User: I have a target and a starting minibinder of 87 residues.
Target, an NlpC/P60 family protein from a Campylobacterales bacterium: MPLASIFPNNPQILTKNIEYKAKTLLGKPYVWGATGPKCFDCSGFTQKVYRSVGINLPRVSRSQAKVGELVRFNELQKGDMVFFDTSHQNQGKVNHVGIYLEDGKFIHASSGNHKVVITSFDKKRFYKNRFLWGRRIIKTSFHSKLHTKLANIVNLKQFPKAIQTQEL
Starting binder: MSPLARYFFRSLERLIRHLRRKGYHELARRIERKMQRLRRRNERLARQGNETEEQIERRLERDLDEIVQVYEDSKEEALRRARRRRQ

Modelled complex:
């Protein structure tokens, strides 16, 4: 079994775990104030997904929008959080959040669709026009240290395995 | 338990299962015993509720170093046993 499949030590595998968890929640109902397990609001959905990889996000989208490294639209990568102002006033105040996937698509708990859905920036100009910024969180030092050190243990390169089985 | 601690202990459980599957039963047992002590300490500290997220992370980093030390000590002991059997 490859070492990387047990204890991944790069950010790409961590972002794949986020994508996988997020997609298991597709179709779950939108309910304002909900944090799971059966229904979510936008920031409750992101909380649930990021907890699966050991990251505890703030409860509300406006607070989540301040965590991690700032990401511009053209720099979005899988796993980045995407923040919006979906209000009629459109004054640049964060009130909605999702998770970027790939190819101009993001996953979110949508009040307009009443459930967790994947939305395309290319097909939904509303969200592209209401995008404020993204945030990149995945590069945590603890996750990297954990995976690196556990991968070294799994390698066992200098650990004698079966000295007694070789004695006959 | 915090999400970070849950992720840490799940990762150790995967390590222990892998070591058992590879036939390293004594090493797996020693790591499991250390993990259980760290888990009990984590539960005590979580009940007190006094740690920030940063404090939890730094503690788990120290706990990880303890797991690595169990591995290194076990490796050194296994190498000493190998040398004694040659004599």
Where on the target does the binder sit?

Expert: Mostly on helices near the target's C-terminal end. Phe142, Leu146, Leu150 and Ile153 give it a greasy strip, with Lys145 and Lys149 alongside. The strip runs on into a loop holding Leu156, Phe159 and Pro160, and the target's N-terminal residues, such as Ile6, lie close by. The binder covers this with helix 1 and helix 3, helped by the loop after helix 1 and by part of helix 2. Every structure here, and every effect on binding, is a model's calculation from predicted complexes; none of it was measured in a lab.

User: Is the I31V/L64H variant an improvement over the starting design, the best design so far, for binding the target?

Expert: No, it's predicted to be a large step backward, so the starting design stays the best. Leu64, in helix 3, rests on the target's Leu146 and Lys149, while Ile31, in helix 2, only grazes Ile153. The variant can't be placed on the target with confidence, so its new contacts can't be read. Histidine is more polar than leucine and probably suits a greasy patch beside a lysine less well, though the two edits weren't separated.

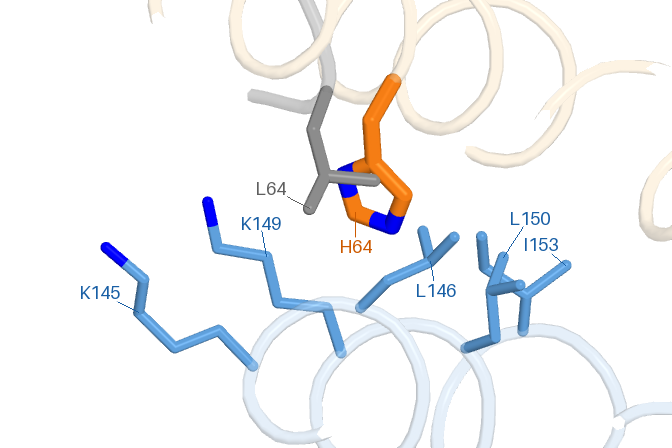
Close-up of L64H, with the old side chain in gray, the new one in orange and the target's Lys145, Leu146 and Lys149 among the residues in blue. Dashes in these pictures mark polar contacts in a single prediction; some don't hold up in repeat predictions, and the text doesn't count them.

User: So if I introduce F8V/E57K, does binding go down?

Expert: Yes, it's predicted to drop, and the starting design is kept. Phe8, in helix 1, lies against the target's Phe142 and Leu146; Val8 still meets Phe142 but loses Leu146. In helix 3, both Glu57 and Lys57 touch Phe142. Some contacts appear elsewhere, including Ser11 with Phe7 and Leu15 with Val154. Valine is smaller than phenylalanine, which may be why it covers less, but E57K could share the blame.

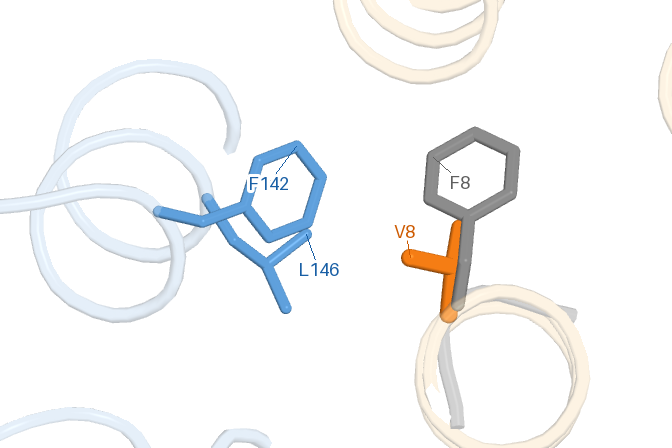
Close-up of F8V beside the target's Phe142 and Leu146.

User: How would Y24F/S74N change the binder's engagement with the target?

Expert: It's predicted to weaken engagement, so the starting design remains the best so far. Tyr24, in the loop after helix 1, touches the target's Leu156 and Phe159; Phe24 keeps only Leu156. Ser74, in helix 3, also meets Phe159, and Asn74 has no steady contact. The whole binder shifts, costing Leu27 its hold on Phe159 and Asp65 its salt bridge with Lys149. Losing the tyrosine's polar hydroxyl may matter, but the contacts can't separate that from S74N.

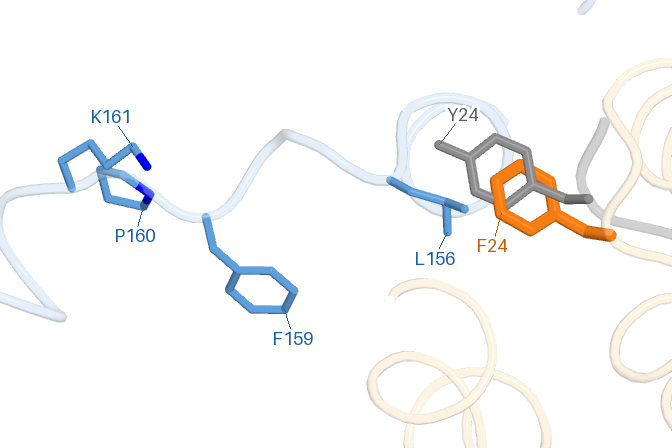
Close-up of Y24F near the target's Leu156 and Phe159.

User: Thinking about F8Y/Y24E/K75F for the binder. Worth it?

Expert: Probably not; binding is predicted to fall, and the starting design stays. Tyr8 keeps the target's Phe142 and Leu146, and Phe75, in helix 3, keeps Lys75's contacts with Gln158 and Phe159. Glu24, however, has no steady contact where Tyr24 met Leu156 and Phe159. The binder shifts again, and Leu19, Leu27 and Ser74 lose their places on that same loop. A charged glutamate is likely a poor stand-in for an aromatic ring on a greasy surface, though three edits came together.

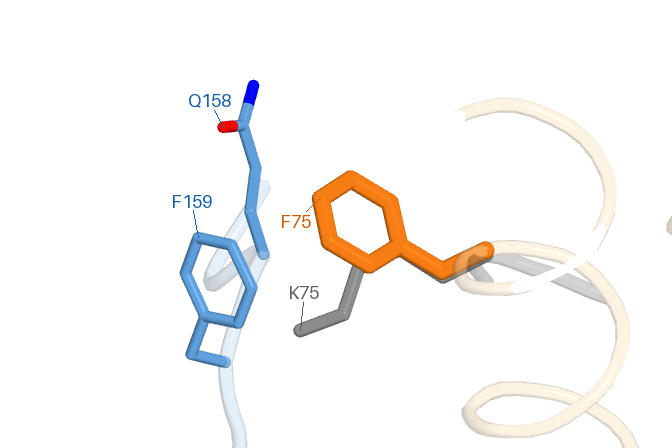
Close-up of K75F near the target's Gln158 and Phe159, with the old binder laid onto the new pose.

User: Were the binder to carry R6Q/L15A, how would it fare against the target relative to the best design so far?

Expert: Likely better: a clear gain is predicted, and this variant becomes the best design so far. Both edits are in helix 1. Arg6 has no steady contact, whereas Gln6 hydrogen-bonds to the backbone of the target's Asn56. Leu15 sits on Ile153, while Ala15 only grazes Leu150 and Val154. Nearby, Pro3 gains Val67 and Ile137, and Leu4 gains Lys139, though Asp65 loses its salt bridge with Lys149. The smaller alanine may let the helix settle differently, but neither edit can be credited alone.

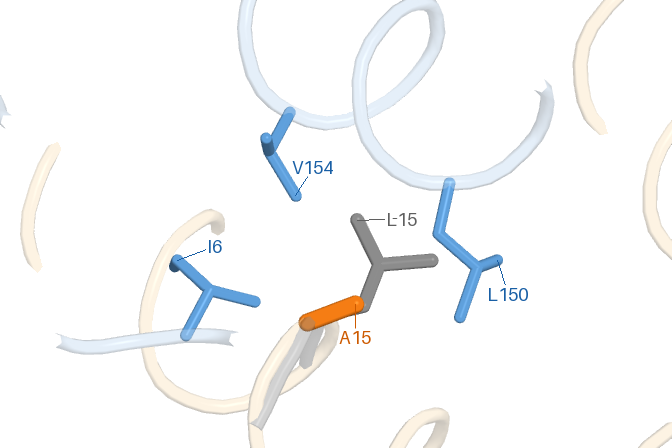
Close-up of L15A near the target's Ile6, Leu150 and Val154, with the old binder laid onto the new pose.

User: What's the verdict on H25F/R86N?

Expert: Neutral. Binding is predicted to be unchanged, so the R6Q/L15A design is kept. Position 25 is in helix 2 and position 86 near the end of helix 3. Neither has a steady contact with the target before or after the edits, which probably explains the small effect.

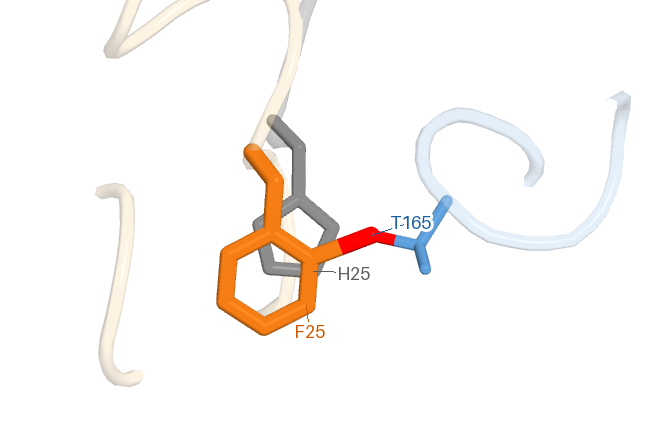
Close-up of H25F, with the target's Thr165 drawn.

User: Is the Q6E/E26Y/R30N variant an improvement over the best design so far for binding the target?

Expert: No, it's predicted to be on par, and the edits aren't carried forward. Glu6 still hydrogen-bonds to the target's Asn56 and also packs against it. In helix 2, Tyr26 keeps Glu26's contact with Leu168 and adds Ile163, while position 30 touches nothing steadily either way. Against that, Tyr71 in helix 3 loses Leu156 and its hydrogen bond to the backbone of Lys157. The larger tyrosine's added contact may be offset by these losses.

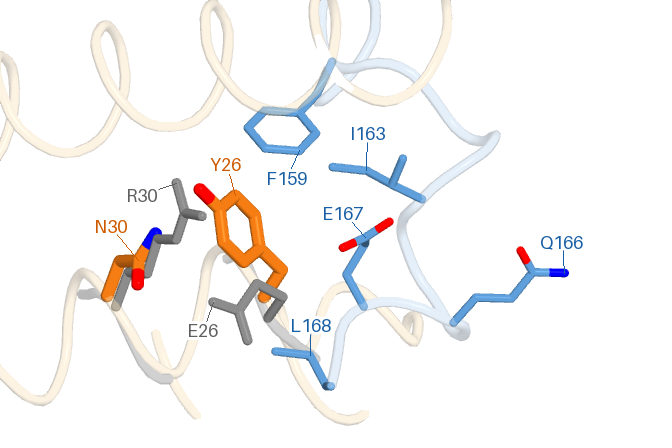
Close-up of E26Y and R30N near the target's Ile163 and Leu168.

User: So if I introduce E57V/E77R, does binding go down?

Expert: No, it's predicted to go up, and this variant becomes the best design so far. Both positions are in helix 3. Glu57 forms a salt bridge with the target's Lys139 and touches Phe142; Val57 gives up both, but packs against Lys139. Position 77 has no steady contact before or after. Tyr7 gains Gly54 and Glu53 gains Lys139, while Gln6 loses its hydrogen bond to the backbone of Asn56. The contacts don't really explain a gain that comes with a lost salt bridge.

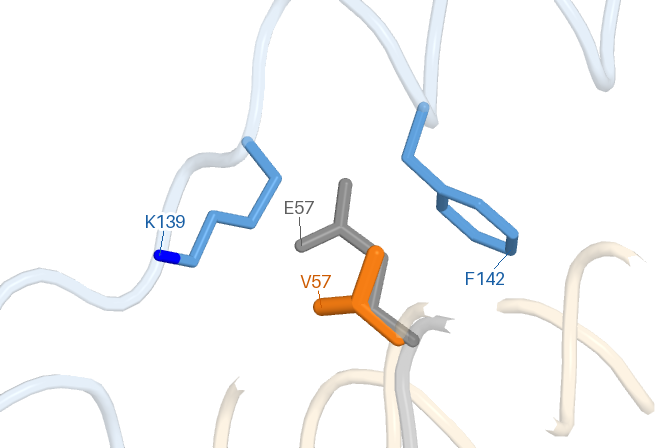
Close-up of E57V beside the target's Lys139 and Phe142.

User: How would Y71H/A82Q change the binder's engagement with the target?

Expert: It's predicted to leave engagement unchanged, so the best design so far stands. In helix 3, Tyr71 packs on the target's Ile153, Leu156 and Phe159 and hydrogen-bonds to the backbone of Lys157. His71 keeps Ile153 and Phe159 but loses the rest. Gln82 gains Pro160, where Ala82 had no steady contact. Histidine is still aromatic, which may be why it holds part of the patch.

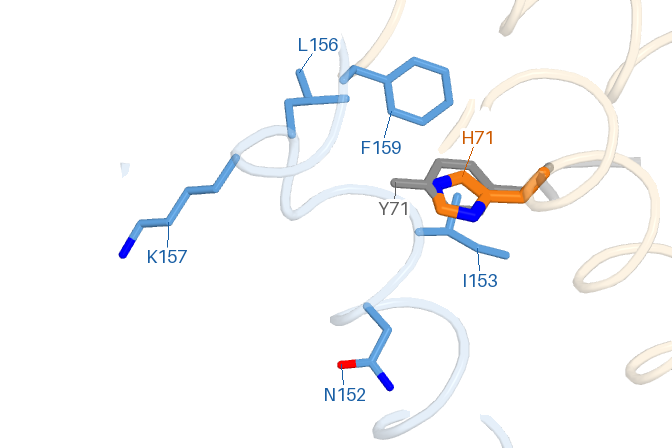
Close-up of Y71H among the target's Ile153, Leu156, Lys157 and Phe159.

User: Thinking about L12I/K22E/L27F for the binder. Worth it?

Expert: Not for binding; no change is expected, and the edits are dropped. In helix 1, Ile12 keeps Leu12's contact with the target's Leu150, and Glu22 loses Lys22's faint touch on Val154 and Leu156. In helix 2, Leu27 packs on Phe159, whereas Phe27 meets Ile153, Leu156 and Leu168 instead. Meanwhile Tyr24 loses Phe159, and Tyr71 loses Leu156 and its hydrogen bond to the backbone of Lys157. The bulkier phenylalanine seems to trade contacts rather than add to them.

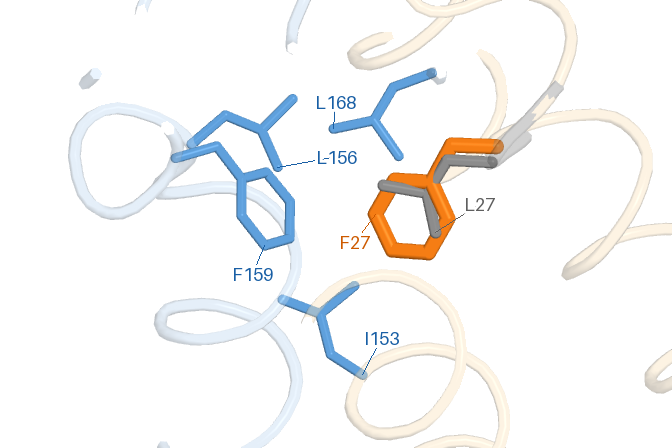
Close-up of L27F among the target's Ile153, Leu156, Phe159 and Leu168.

User: Were the binder to carry Y24W/I67R, how would it fare against the target relative to the best design so far?

Expert: Likely much worse, by prediction, so the best design so far is unchanged. Trp24 keeps the target's Leu156 and Phe159 and adds Gln164, so its own contacts show no fault. In helix 3, Ile67 grazes Ile153, and Arg67 has no steady contact. Tyr7 loses Gly54, and Glu53 loses Lys139. A charged arginine beside greasy Ile153 may be costly, but the contacts don't fully account for so large a drop.

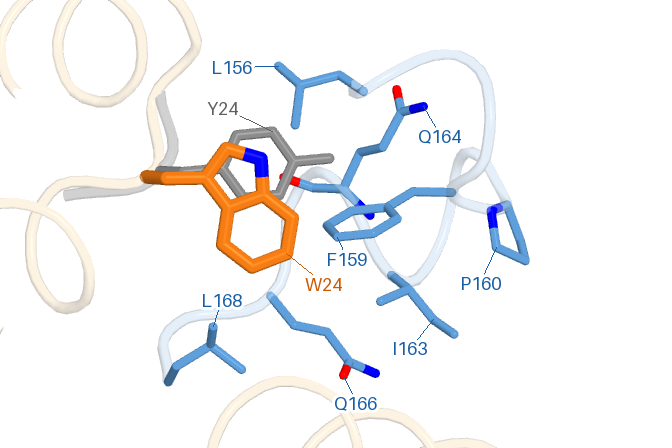
Close-up of Y24W near the target's Leu156, Phe159 and Gln164.

User: What's the verdict on P3F/R14L?

Expert: Unfavourable, with weaker binding predicted; the best design so far is kept. Both positions are in helix 1. Pro3 packs on the target's Val67 and Ile137, while the bulkier Phe3 meets Ile55 instead. Arg14 hydrogen-bonds to the backbone of Ile6; Leu14 packs on Ile6 and Phe7, but its side chain can't hydrogen-bond. Glu53 also loses Glu69 and Lys139. That lost hydrogen bond may contribute, though P3F may too.

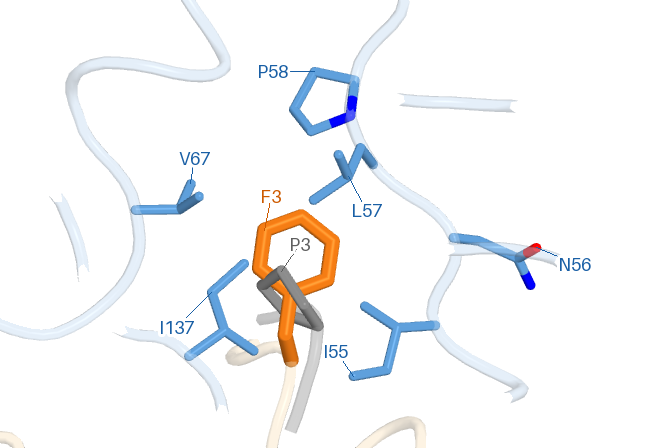
Close-up of P3F near the target's Ile55, Val67 and Ile137.

User: Is the S11N/H25F/E54N variant an improvement over the best design so far for binding the target?

Expert: Yes, an improvement is predicted, and all three edits are carried forward. In helix 1, Ser11 only grazes the target's Phe7, Leu146 and Leu150, whereas Asn11 packs firmly on Phe7. Positions 25 and 54 have no steady contact before or after. Arg10 gains a hydrogen bond to the backbone of Gly54, and Arg14 gains Phe7, while Leu12 loses Leu150. Asparagine is larger than serine, which may help it cover Phe7, but S11N wasn't tried alone.

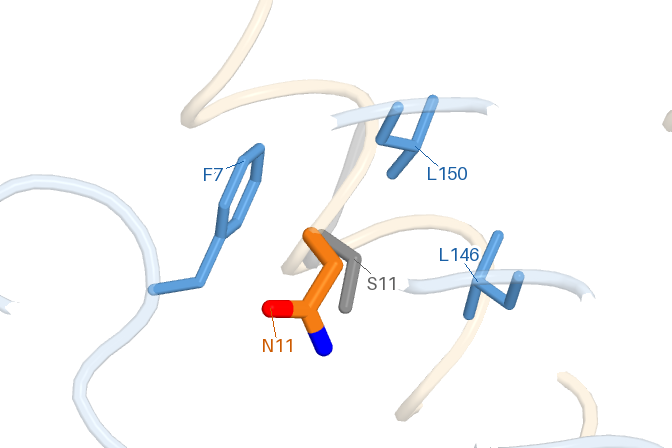
Close-up of S11N near the target's Phe7, Leu146 and Leu150.

User: So if I introduce E53D/V57E/R86N, does binding go down?

Expert: No, it's predicted to hold steady, so the best design so far stays as it is. All three positions are in helix 3. Glu53 packs on the target's Gly68, Glu69 and Lys139; Asp53 keeps the first two and forms a salt bridge with Lys139, but its charge matches that of nearby Glu69. Glu57 also pairs with Lys139 and touches Phe142, where Val57 simply packs on the lysine. Position 86 stays out of contact. Attraction to Lys139 may be offset by repulsion from Glu69.

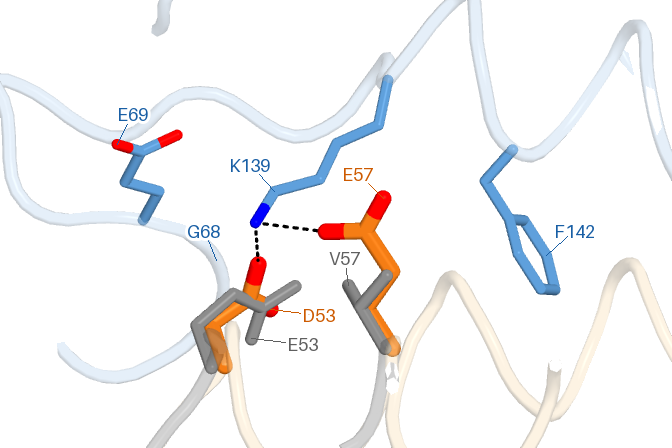
Close-up of E53D and V57E near the target's Glu69, Lys139 and Phe142.

User: How would R10A/R86N change the binder's engagement with the target?

Expert: It's predicted to leave engagement unchanged, and the edits aren't carried forward. Arg10, in helix 1, hydrogen-bonds to the backbone of the target's Gly54 but sits near Arg51, which has the same charge. Ala10 has no steady contact, and position 86 has none either way. Losing a hydrogen bond and a repulsion together may roughly cancel out.

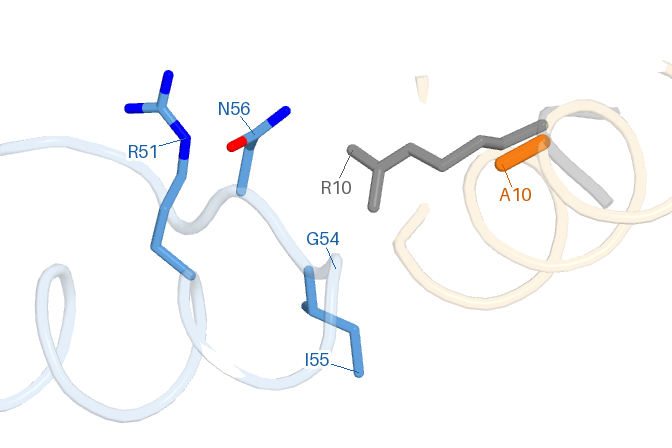
Close-up of R10A near the target's Arg51 and Gly54.

User: Thinking about Y7Q/N11Y for the binder. Worth it?

Expert: Probably not; a large fall in binding is predicted, so the best design so far remains. In helix 1, Tyr7 packs on the target's Gly54, His143 and Leu146. Gln7 instead hydrogen-bonds to His143 and to the backbone of Val53. Tyr11 keeps Asn11's contact with Phe7 and adds Pro8, but Arg14 and Ala15 lose Phe7. Glutamine has no aromatic ring to cover Leu146, a likely cost, though N11Y may contribute.

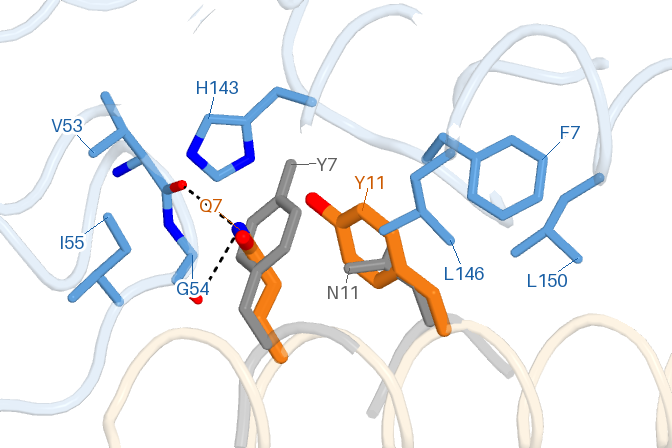
Close-up of Y7Q and N11Y near the target's Phe7, Val53, His143 and Leu146.

User: Were the binder to carry L27V/R81L, how would it fare against the target relative to the best design so far?

Expert: Likely on par, by prediction, so nothing is carried forward. In helix 2, Val27 keeps Leu27's contact with the target's Phe159. Position 81, in helix 3, has no steady contact with either residue. Tyr71 loses its hydrogen bond to the backbone of Lys157, but Lys75 gains one there. Valine is smaller yet still greasy, which is probably enough for Phe159.

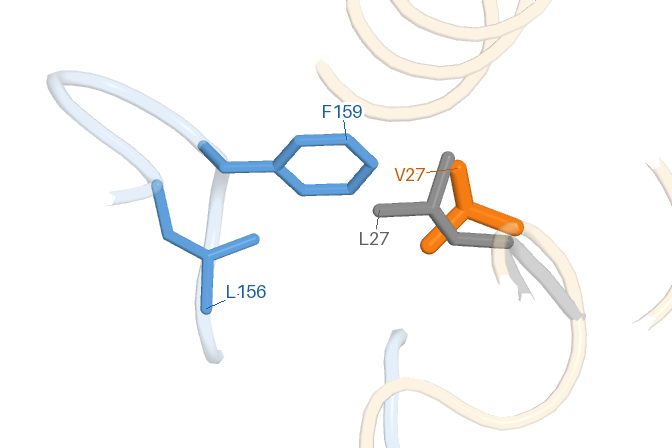
Close-up of L27V near the target's Leu156 and Phe159.

User: What's the verdict on P3K/E61A/Y71F?

Expert: Unfavourable, with far weaker binding predicted; the best design so far stands. In helix 1, Pro3 packs on the target's Val67, and Lys3 has no steady contact. In helix 3, Glu61 packs on Phe142 and forms a salt bridge with Lys145; Ala61 only grazes Phe142. Phe71 keeps Ile153 and Phe159 but loses Leu156 and the hydrogen bond to the backbone of Lys157. Uncharged alanine can't pair with Lys145, a plausible part of the loss. His71 gave up the same contacts as Phe71 without a predicted penalty, so Y71F may matter less, but that was in another variant.

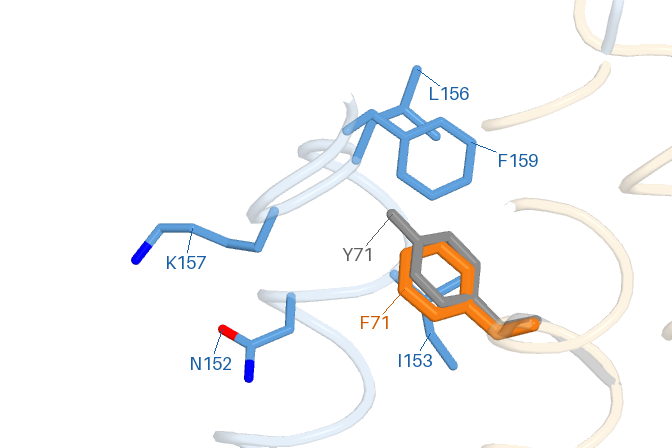
Close-up of Y71F among the target's Ile153, Leu156, Lys157 and Phe159, with the old binder laid onto the new pose.

User: So which design comes out on top overall?

Expert: The one carrying R6Q/S11N/L15A/H25F/E54N/E57V/E77R, which is predicted to bind far better than the starting design.
Final binder: MSPLAQYFFRNLERAIRHLRRKGYFELARRIERKMQRLRRRNERLARQGNETENQIVRRLERDLDEIVQVYEDSKERALRRARRRRQ

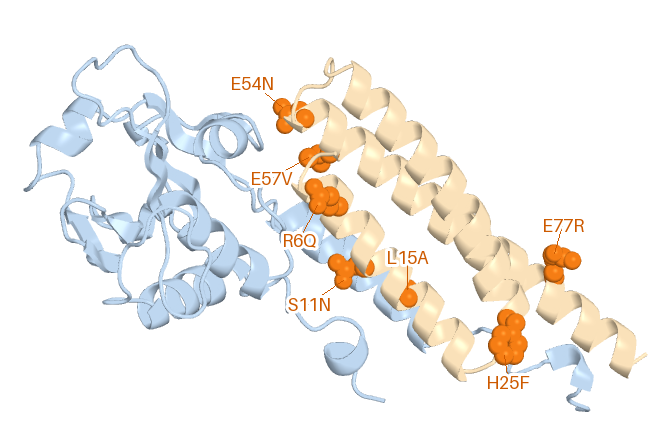
The whole final complex, with the target in pale blue, the binder in pale orange and the side chains that differ from the start as orange spheres.

User: What does this target want from a binder, then?

Expert: The predictions favor greasy and aromatic side chains along helix 1 and helix 3. Tyr7 and Phe8 cover the target's Phe142, His143 and Leu146, and Leu64 rests on Leu146 and Lys149. Variants that changed any of these three fared worse, always with other edits alongside. Tyr24 looks worth keeping against Leu156 and Phe159, since the variants with Phe, Glu or Trp there all lost ground, again in company.

Near the target's N-terminal residues, the favored set is small Ala15, with Asn11 on Phe7 and Arg14 reaching Ile6, Phe7 and Pro8. Pro3 suits Val67 better than Phe or Lys seems to, though neither was tested alone. Charge helps most plausibly where it opposes the target's: Glu61 pairs with Lys145.

Some positions are forgiving. Leu27 can become Phe or Val, Arg10 can become Ala, and Tyr71 can become His with little predicted change. Position 57 accepts Val or Glu, while Lys appeared only in a weaker variant. Positions 25 and 86 lie off the interface, and edits there seem to matter little.

What to avoid, as far as combined edits can show, is polar or charged side chains facing the greasy strip, as with His64, Glu24 or Arg67, and giving up the aromatic ring at position 7.